The target is a bacterial DUF4286 domain-containing protein with the sequence: MPTFKLVVLSNAVEGQDDVFNDWYDNTHLQDVLACPGFVSAQRFKLEEGATPGSHRYLAIYDVDAPDMESAMKTLAERAGTSSMGLSDTMAPDVMALGYRPTTPLVLPAAQS

The starting design is a helical minibinder of 79 residues: SNYARFLGYVQYLLPAEQLDVMAETAEEFAGLAEEGAEEFEALRQEAKRYREEGASFEEIHDLMTRLALALRRYDERQQ

This is the structural model for those sequences.
């Protein structure tokens, strides 16, 4: 079944990148994956010299759920509770965006 | 902290729910703050206006950011 993508763009509070990334990588990803429907996660860092961007860090989650709204609400309800402790090192400009696929996975065409 | 709790909760909600939570949170802290109550009240009114009149994604995100920062300042004053 095609999954949704949850795209989270984030910055660390100034000077706190190491603490922020340690928490994200070693605690937060698994806390999110514990939510029903969240099946995989990967983090990325902006190539600042190659492309512009307002957020240094990206997390992409694959979500296998009947609808994105329900999955996001479950995540919101757990965030900041004992089930999902959050870090004060996350900057306030975080964005969380849900996307549904409009194509299958598309690979390079074979010669026709 | 109030900052992390707010940000963690609100970031995943739909825009209408974000605005409702922001108005509720700003109202609570306008009543609690010894310093900065006027800032929280202004944020509450802005969230209510956005809820009633509509707002862009960018406007809502900016309001969320400003309220989060107000909560961080409140947290810092409380130690």
């Amino acid at each position: 079944m095609p999954t949704f993508k949850l795209v989270v763009l984030s910055n660390a509070v100034e000077g706190q990148d190491d603490v922020f990334n340690d928490w994200y990588d070693n605690t937060h990803l698994q806390d999110v994956l514990a939510c029903p429907g969240f099946v995989s996660a990967q983090r990325f860092k902006l190539e600042e010299g190659a492309t512009p961007g307002s957020h240094r860090y990206l997390a992409i989650y694959d979500v296998d759920a009947p609808d994105m709204e329900s999955a996001m609400k479950t995540l919101a309800e757990r965030a900041g509770t004992s089930s999902m402790g959050l870090s004060d090192t996350m900057a306030p400009d975080v964005m969380a965006l849900g996307y549904r696929p409009t194509t299958p996975l598309v690979l390079p065409a074979a010669q026709s | 902290s109030n900052y992390a709790r707010f940000l963690g909760y609100v970031q995943y909600l739909l825009p209408a729910e974000q605005l409702d939570v922001m108005a509720e949170t700003a109202e609570e802290f306008a009543g609690l703050a010894e310093e900065g109550a006027e800032e929280f009240e202004a944020l509450r009114q802005e969230a209510k206006r956005y809820r009633e009149e509509g707002a862009s994604f960018e406007e809502i995100h900016d309001l969320m950011t400003r309220l989060a920062l107000a909560l961080r300042r409140y947290d810092e004053r409380q130690q």

The site combines a largely nonpolar patch, where the target's helical Met72, Leu75 and Ala76 meet strand residue Ala96, with a loop running from Leu86 to Val94. Binder Tyr12, just past helix 1, lies on the patch, while helices 1 and 4 meet the loop around target Pro92. All structures and outcomes here are computed, reflecting predicted interface quality with no experiment behind them.

Round 1 edits the binder with Y3V, Q11L and R72H, and predicted affinity is about unchanged. In helix 1, Leu11 extends the glutamine's contact with target Val94 to Met95 and Ala96. Val3, however, gives up the tyrosine's hold on target Asp88, Met90 and Pro92, and His72 loses the arginine's hydrogen bond to the Asp88 backbone. Gains and losses may cancel. The starting design remains the parent sequence, the one on which the next edits are made.

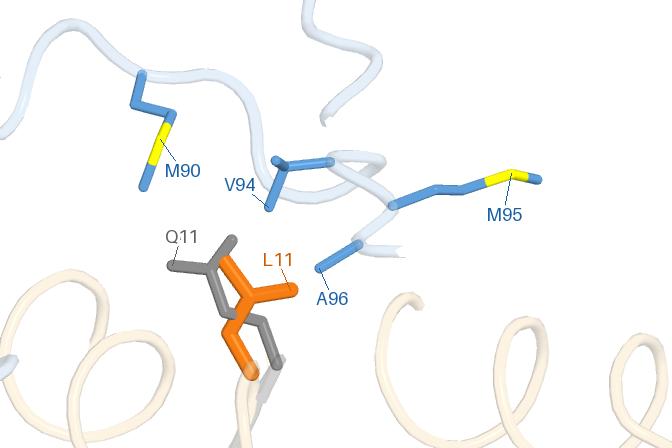
Q11L beside target Met90, Val94, Met95 and Ala96, with the old side chain gray, the new one orange and target residues blue. The close-ups each come from a single predicted structure, whose polar contacts are dashed; the text counts only contacts that most of the models share.

Round 2 makes T65V, which comes out far ahead in the prediction. Thr65, in helix 4, rests on target Pro92 and hydrogen-bonds to its backbone. Valine has nearly the same shape, with a methyl in place of the hydroxyl, and lies against both Pro92 and Asp93. Nonpolar fit seems to be worth more here than the threonine's hydrogen bond, even though binder Arg72 also loses its bond to target Asp88. Val65 is carried forward.

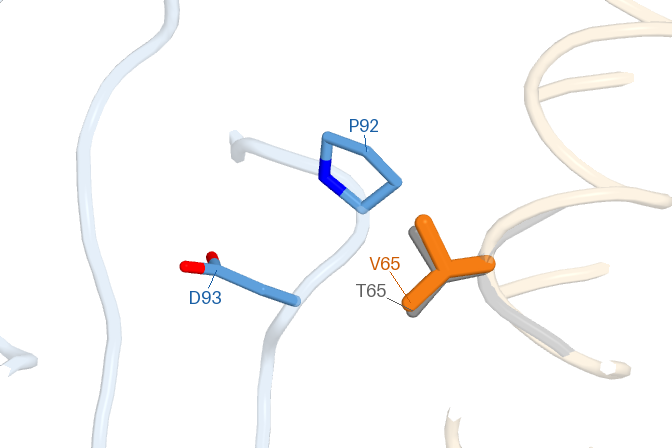
T65V beside target Pro92 and Asp93.

Round 3 combines A4Q, R5N, G8V and Y12L, and predicted affinity is much lower. The binder can no longer be placed reliably. In the parent sequence, Tyr12 spans the nonpolar patch, while Ala4 and Gly8 sit by target Leu86. Shrinking the large residue and enlarging the small ones could each spoil the fit.

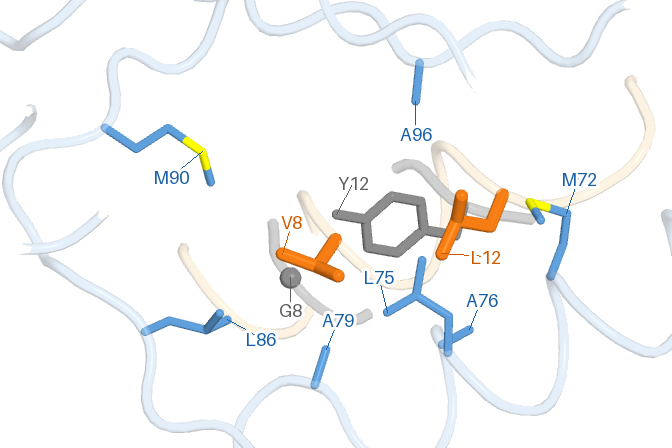
Y12L and G8V with target Met72, Leu75, Ala76, Ala79 and Leu86.

With Q11A, Y12R and R72I, round 4 falls far behind in the prediction. No dependable binding arrangement emerges. Ala11 shortens a side chain that meets target Val94, and Arg12 brings a charge to a position that faces nonpolar groups. The charge is a plausible cause, though it is not tested alone.

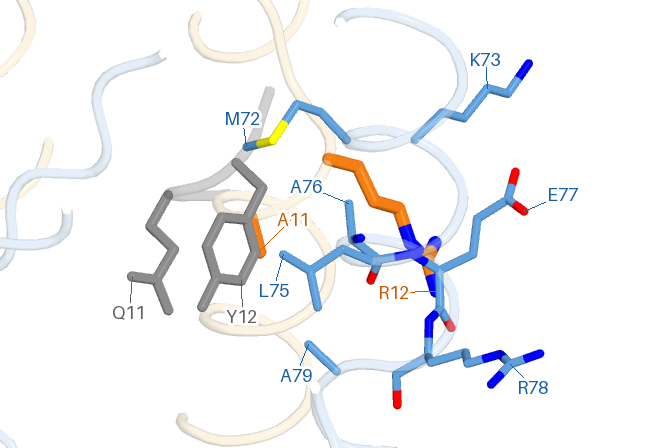
Y12R and Q11A, overlaid on the parent's pose, near target Met72, Leu75 and Ala76.

The edits of round 5, R5E, L14A and R72E, are predicted to be harmless but bring no gain. Both binder arginines only graze the target, Arg5 at Gly80 and Arg72 at Val13 and Pro92, which may be why their charges can be reversed. Ala14 gives up most of the leucine's contact with target Glu69. These positions appear peripheral, and the parent sequence stays.

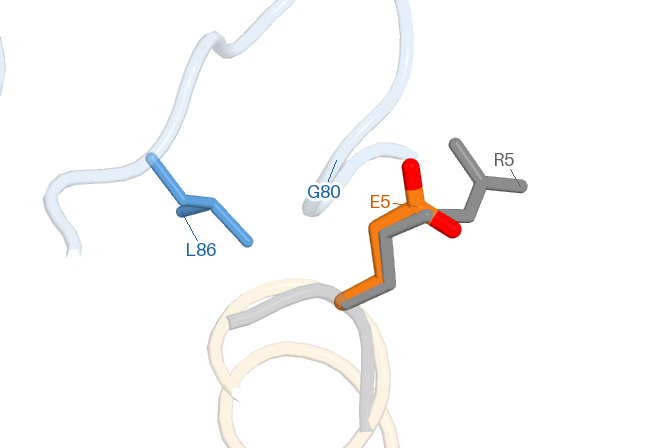
R5E near target Gly80 and Leu86.

Round 6 introduces Y3L, G8I, H61L and M64L, a set predicted to be very harmful. The variant has no trustworthy pose. Leucine cannot reproduce the hydrogen bonds from binder Tyr3 to the backbone of target Met90, or from binder His61 to that of Asp93 and Val94. Ile8 also adds bulk near target Ala79 and Leu86, so lost bonds and crowding are both possible causes.

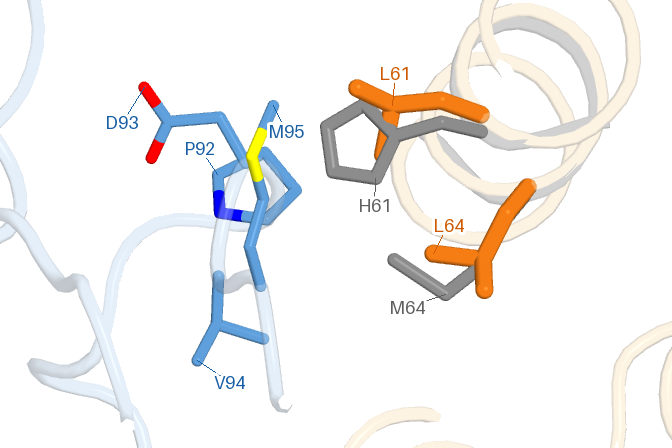
H61L and M64L, overlaid on the parent's pose, along target Pro92 to Met95.

Round 7 tests M64K alone, and the prediction is level with the parent sequence. Met64, in helix 4, only brushes target Pro92 and Val94, whereas lysine donates a hydrogen bond to the Val94 backbone. Meanwhile binder His61 loses its bonds to target Asp93 and Val94. One donor apparently replaces another on the same stretch of backbone, and the edit is not kept.

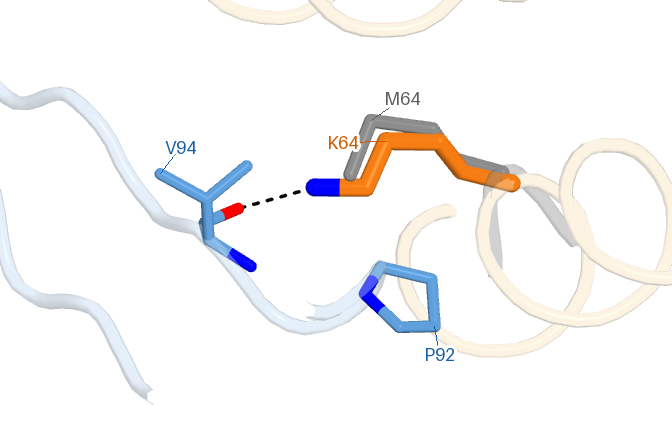
M64K beside target Pro92 and Val94.

In round 8, S1Y, Y3F, A4I and H61F lower the predicted affinity. Ile4 reaches target Asp88 as well as Leu86, and Phe61 still lies against target Asp93 and Met95. But the hydrogen bonds from binder Ser1, Tyr3 and His61 all disappear, and Phe3 hardly reaches the target. Added nonpolar bulk seems a poor exchange for these polar links to the loop.

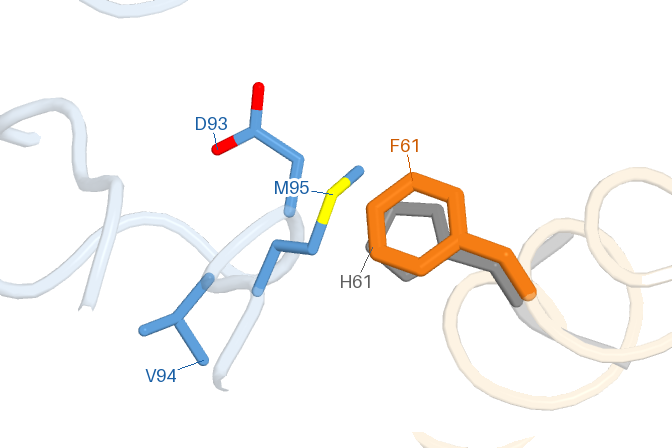
H61F beside target Asp93, Val94 and Met95.

Round 9, with Y3E, L13V and R72F, comes out far behind in the prediction. Its placement is too uncertain for new contacts to be read. Glu3 removes a ring that rests on target Asp88 and Pro92 and could repel the aspartate, while Val13 shortens the side chain that meets target Ala76. Their shares of the loss, and that of Phe72, cannot be separated.

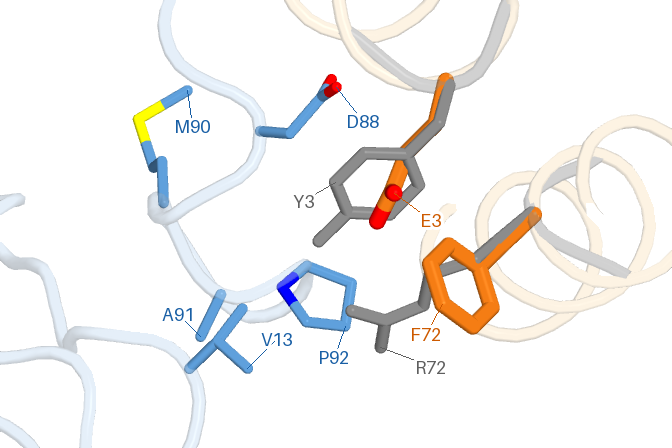
Y3E and R72F, overlaid on the parent's pose, near target Val13, Asp88, Met90 and Pro92.

Round 10 brings together Y9R, H61Q and M64K, and predicted affinity is higher. Lys64 now hydrogen-bonds to the backbone of target Pro92 as well as Val94, while Gln61 withdraws to a glancing contact. Arg9 gives up the tyrosine's packing against target Ala76 and Glu77, and binder Tyr12 gains contact with target Leu6 and a hydrogen bond to His28. Since M64K alone is neutral, context matters: removing His61 may free the backbone for lysine, and removing Tyr9 may let Tyr12 settle deeper. All three edits enter the parent sequence.

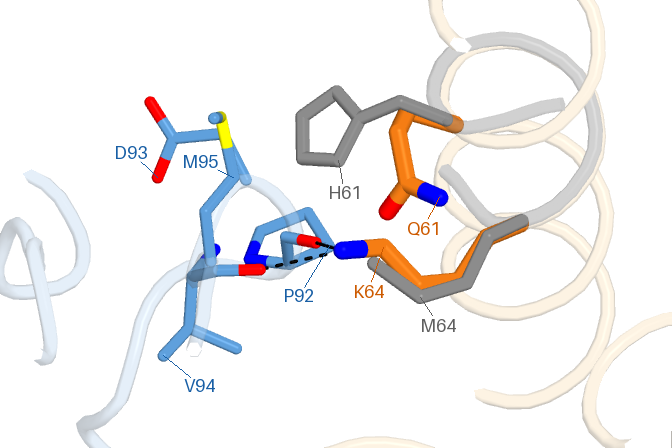
H61Q and M64K along target Pro92, Asp93, Val94 and Met95.

Round 11 makes Q11I, with no appreciable change in predicted affinity. Isoleucine lies against target Val94 just as glutamine does, and finds no new partner. The amide appears dispensable, but the parent sequence keeps Gln11.

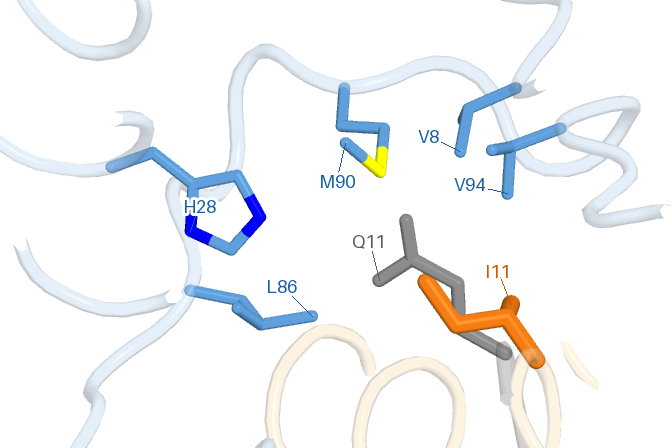
Q11I with target Val8, His28, Leu86, Met90 and Val94.

After Y3H, K64E and L69Y in round 12, predicted affinity is much lower. Glu64 cannot donate the lysine's hydrogen bonds, and its negative charge is ill suited to backbone carbonyls. His3 bonds to target Asp88 but lets go of Met90 and Pro92, while Tyr69 keeps the leucine's contact with that proline. Binder Tyr12 also loses its bond to target His28. New bonds from binder Arg5 to the backbone of target Ala76 and Ala79 evidently do not compensate.

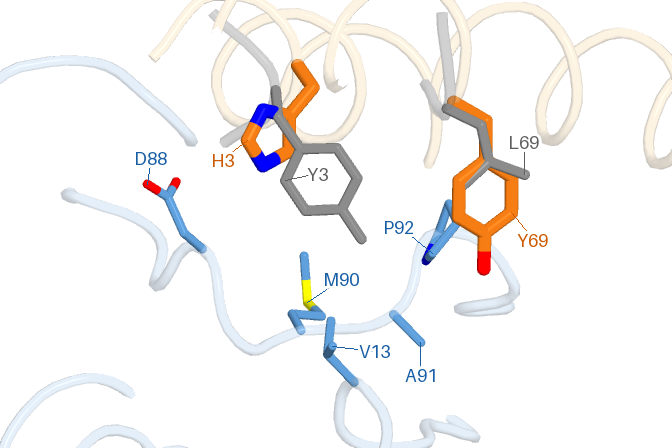
Y3H and L69Y near target Val13, Asp88, Met90 and Pro92.

Round 13 applies A4G, R9M, L13I and L69E and comes out behind in the prediction. Binder positions 9 and 13 touch the target only lightly before and after. The clearer changes are at Gly4, which loosens the alanine's contact with target Leu86 and Asp88, and Glu69, which largely leaves target Pro92. Both remove nonpolar packing, and glycine may also make helix 1 less stable.

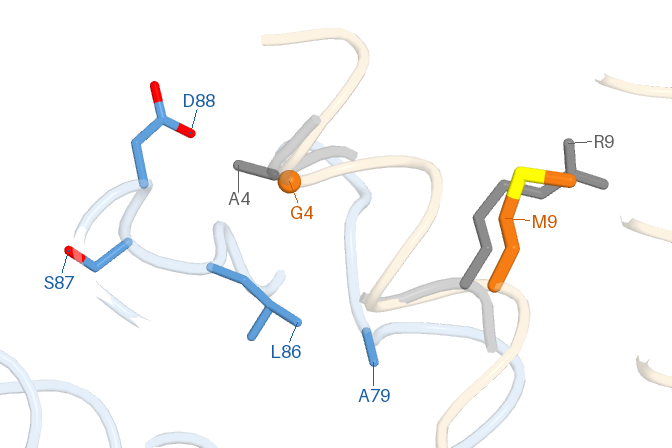
A4G and R9M near target Ala79, Leu86, Ser87 and Asp88.

In round 14, Q11I, L14P, E17A and D62E are together predicted to be helpful. The contacts do not explain the gain. Ile11 keeps the contact with target Val94 and is neutral alone, and binder positions 14, 17 and 62 have no lasting target contact in either parent or variant. An effect on the binder's own shape is possible, with proline stiffening the loop and alanine favoring helix 2. All four edits are carried forward.

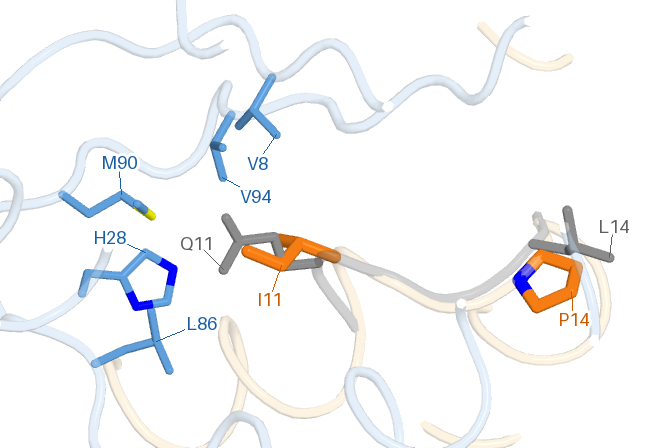
Q11I and L14P with target Val8, His28, Leu86, Met90 and Val94.

Round 15 changes one residue, L7F, and lands far behind in the prediction. Leu7, in helix 1, rests on target Pro92, and phenylalanine reaches Val94 as well. Yet binder Lys64 loses its hydrogen bond to the Pro92 backbone. The larger, rigid ring probably crowds the place where helices 1 and 4 meet the loop, so that broader contact makes a poorer fit.

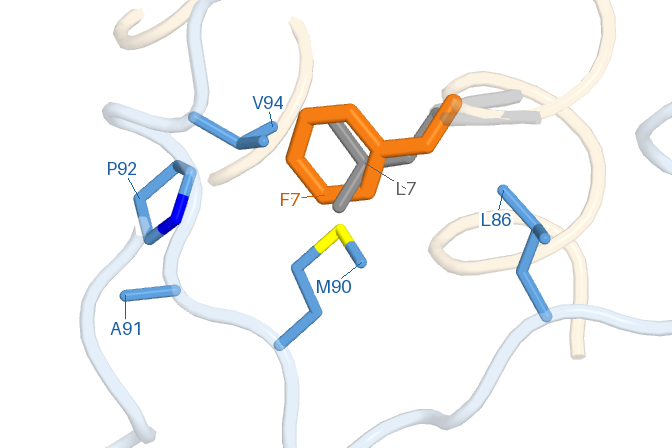
L7F among target Leu86, Met90, Ala91, Pro92 and Val94.

Round 16 tries Y3A, A4I, L7I and V65I, and predicted affinity drops sharply. The binder moves to a different pose, in which all four positions leave the target loop. Ile4 now meets target Met68 and Glu69, Ile7 meets Met72 and Ala76, and Ile65 meets Lys73, Ala76 and Glu77. Reshaping so much of the surface that fits the loop likely removes the preference for the earlier arrangement.

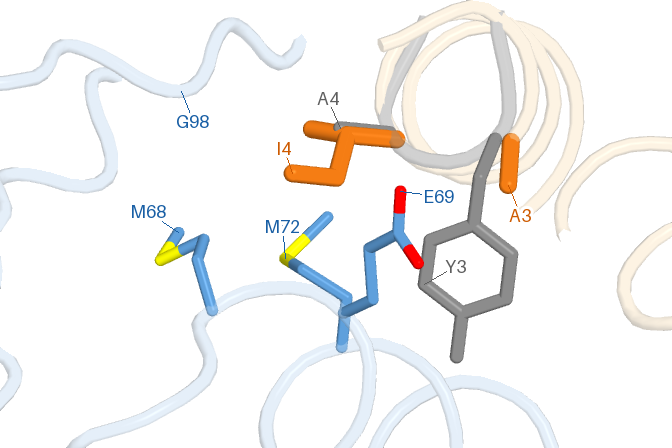
A4I and Y3A near target Met68, Glu69, Met72 and Gly98, with the parent overlaid on the variant's pose.

Y3L, A4W, Y12Q and L13A make up round 17 and are predicted to be very harmful. No convincing complex forms in the model. The binder loses both Tyr3 from the loop and Tyr12 from the nonpolar patch, where glutamine is an unlikely substitute for a ring. Trp4 may also be too large for the space beside target Leu86.

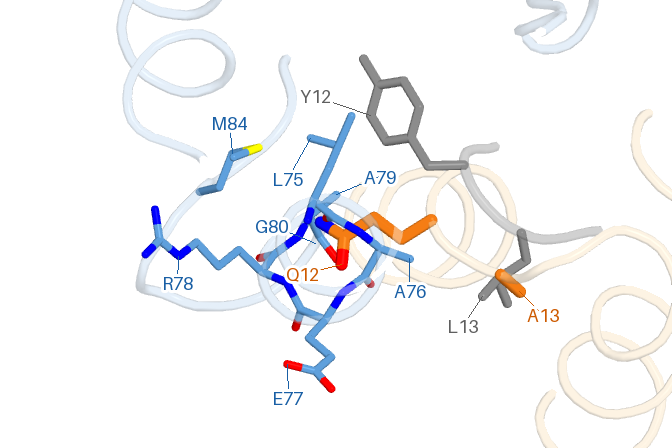
Y12Q and L13A, overlaid on the parent's pose, near target Leu75, Ala76 and Ala79.

Round 18 makes A4M, Y12F and V65N, and the variant comes out far behind in the prediction. The pose shifts. Phe12 finds target Val8, His28, Leu75, Met90 and Ala96, but has no hydroxyl to bond to the histidine. Met4 lies by target Met68, Glu69 and Met72 instead of Leu86, and polar Asn65 loses the valine's contact with target Pro92 and Asp93. Any of the three could drive the move.

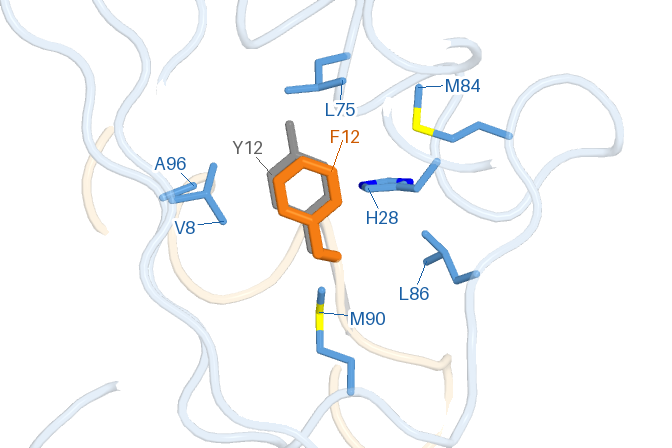
Y12F among target Val8, His28, Leu75, Met90 and Ala96, with the parent overlaid on the variant's pose.

The best design is that of round 14, carrying Y9R, Q11I, L14P, E17A, H61Q, D62E, M64K and T65V. It stands far ahead of the start in the prediction, with a confidently modelled interface, and its sequence is: SNYARFLGRVIYLPPAAQLDVMAETAEEFAGLAEEGAEEFEALRQEAKRYREEGASFEEIQELKVRLALALRRYDERQQ

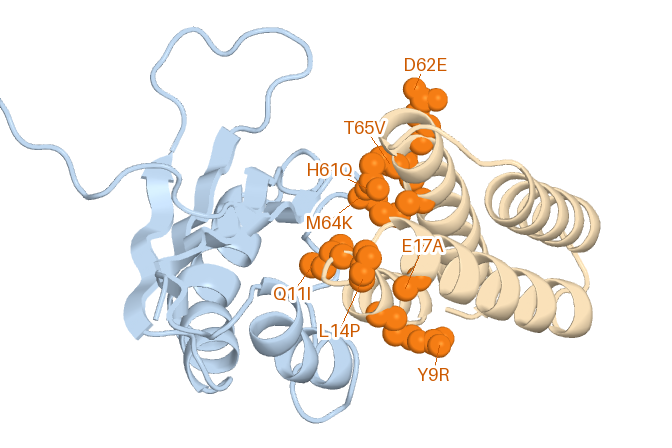
The final complex, with the target pale blue, the binder pale orange and side chains that differ from the start as orange spheres.

Against this target, the predictions favor a close nonpolar fit around Pro92, supplied by binder Leu7, Val65 and Leu69. The firmest evidence comes from single edits: valine far outperforms threonine at 65, and leucine far outperforms phenylalanine at 7. They also favor hydrogen-bond donors for the target loop's backbone, namely binder Tyr3 for Met90 and binder Lys64, in the company of Gln61 and Arg9, for Pro92 and Val94. On the nonpolar patch they favor binder Tyr12, whose ring covers the surface while its hydroxyl reaches target His28. Binder Ile11 and Phe57 complete the packing along target Val94, Met95 and Leu97.

The predictions disfavor variants that replace binder Tyr12 or Ala4, enlarge Gly8, or put an acid at 64 or 69, although each of these is seen only alongside other edits. Replacing Tyr3 also accompanies lower predicted affinity in every case but round 1. Binder positions 5, 14 and 72, at the margin of the interface, appear to leave more freedom.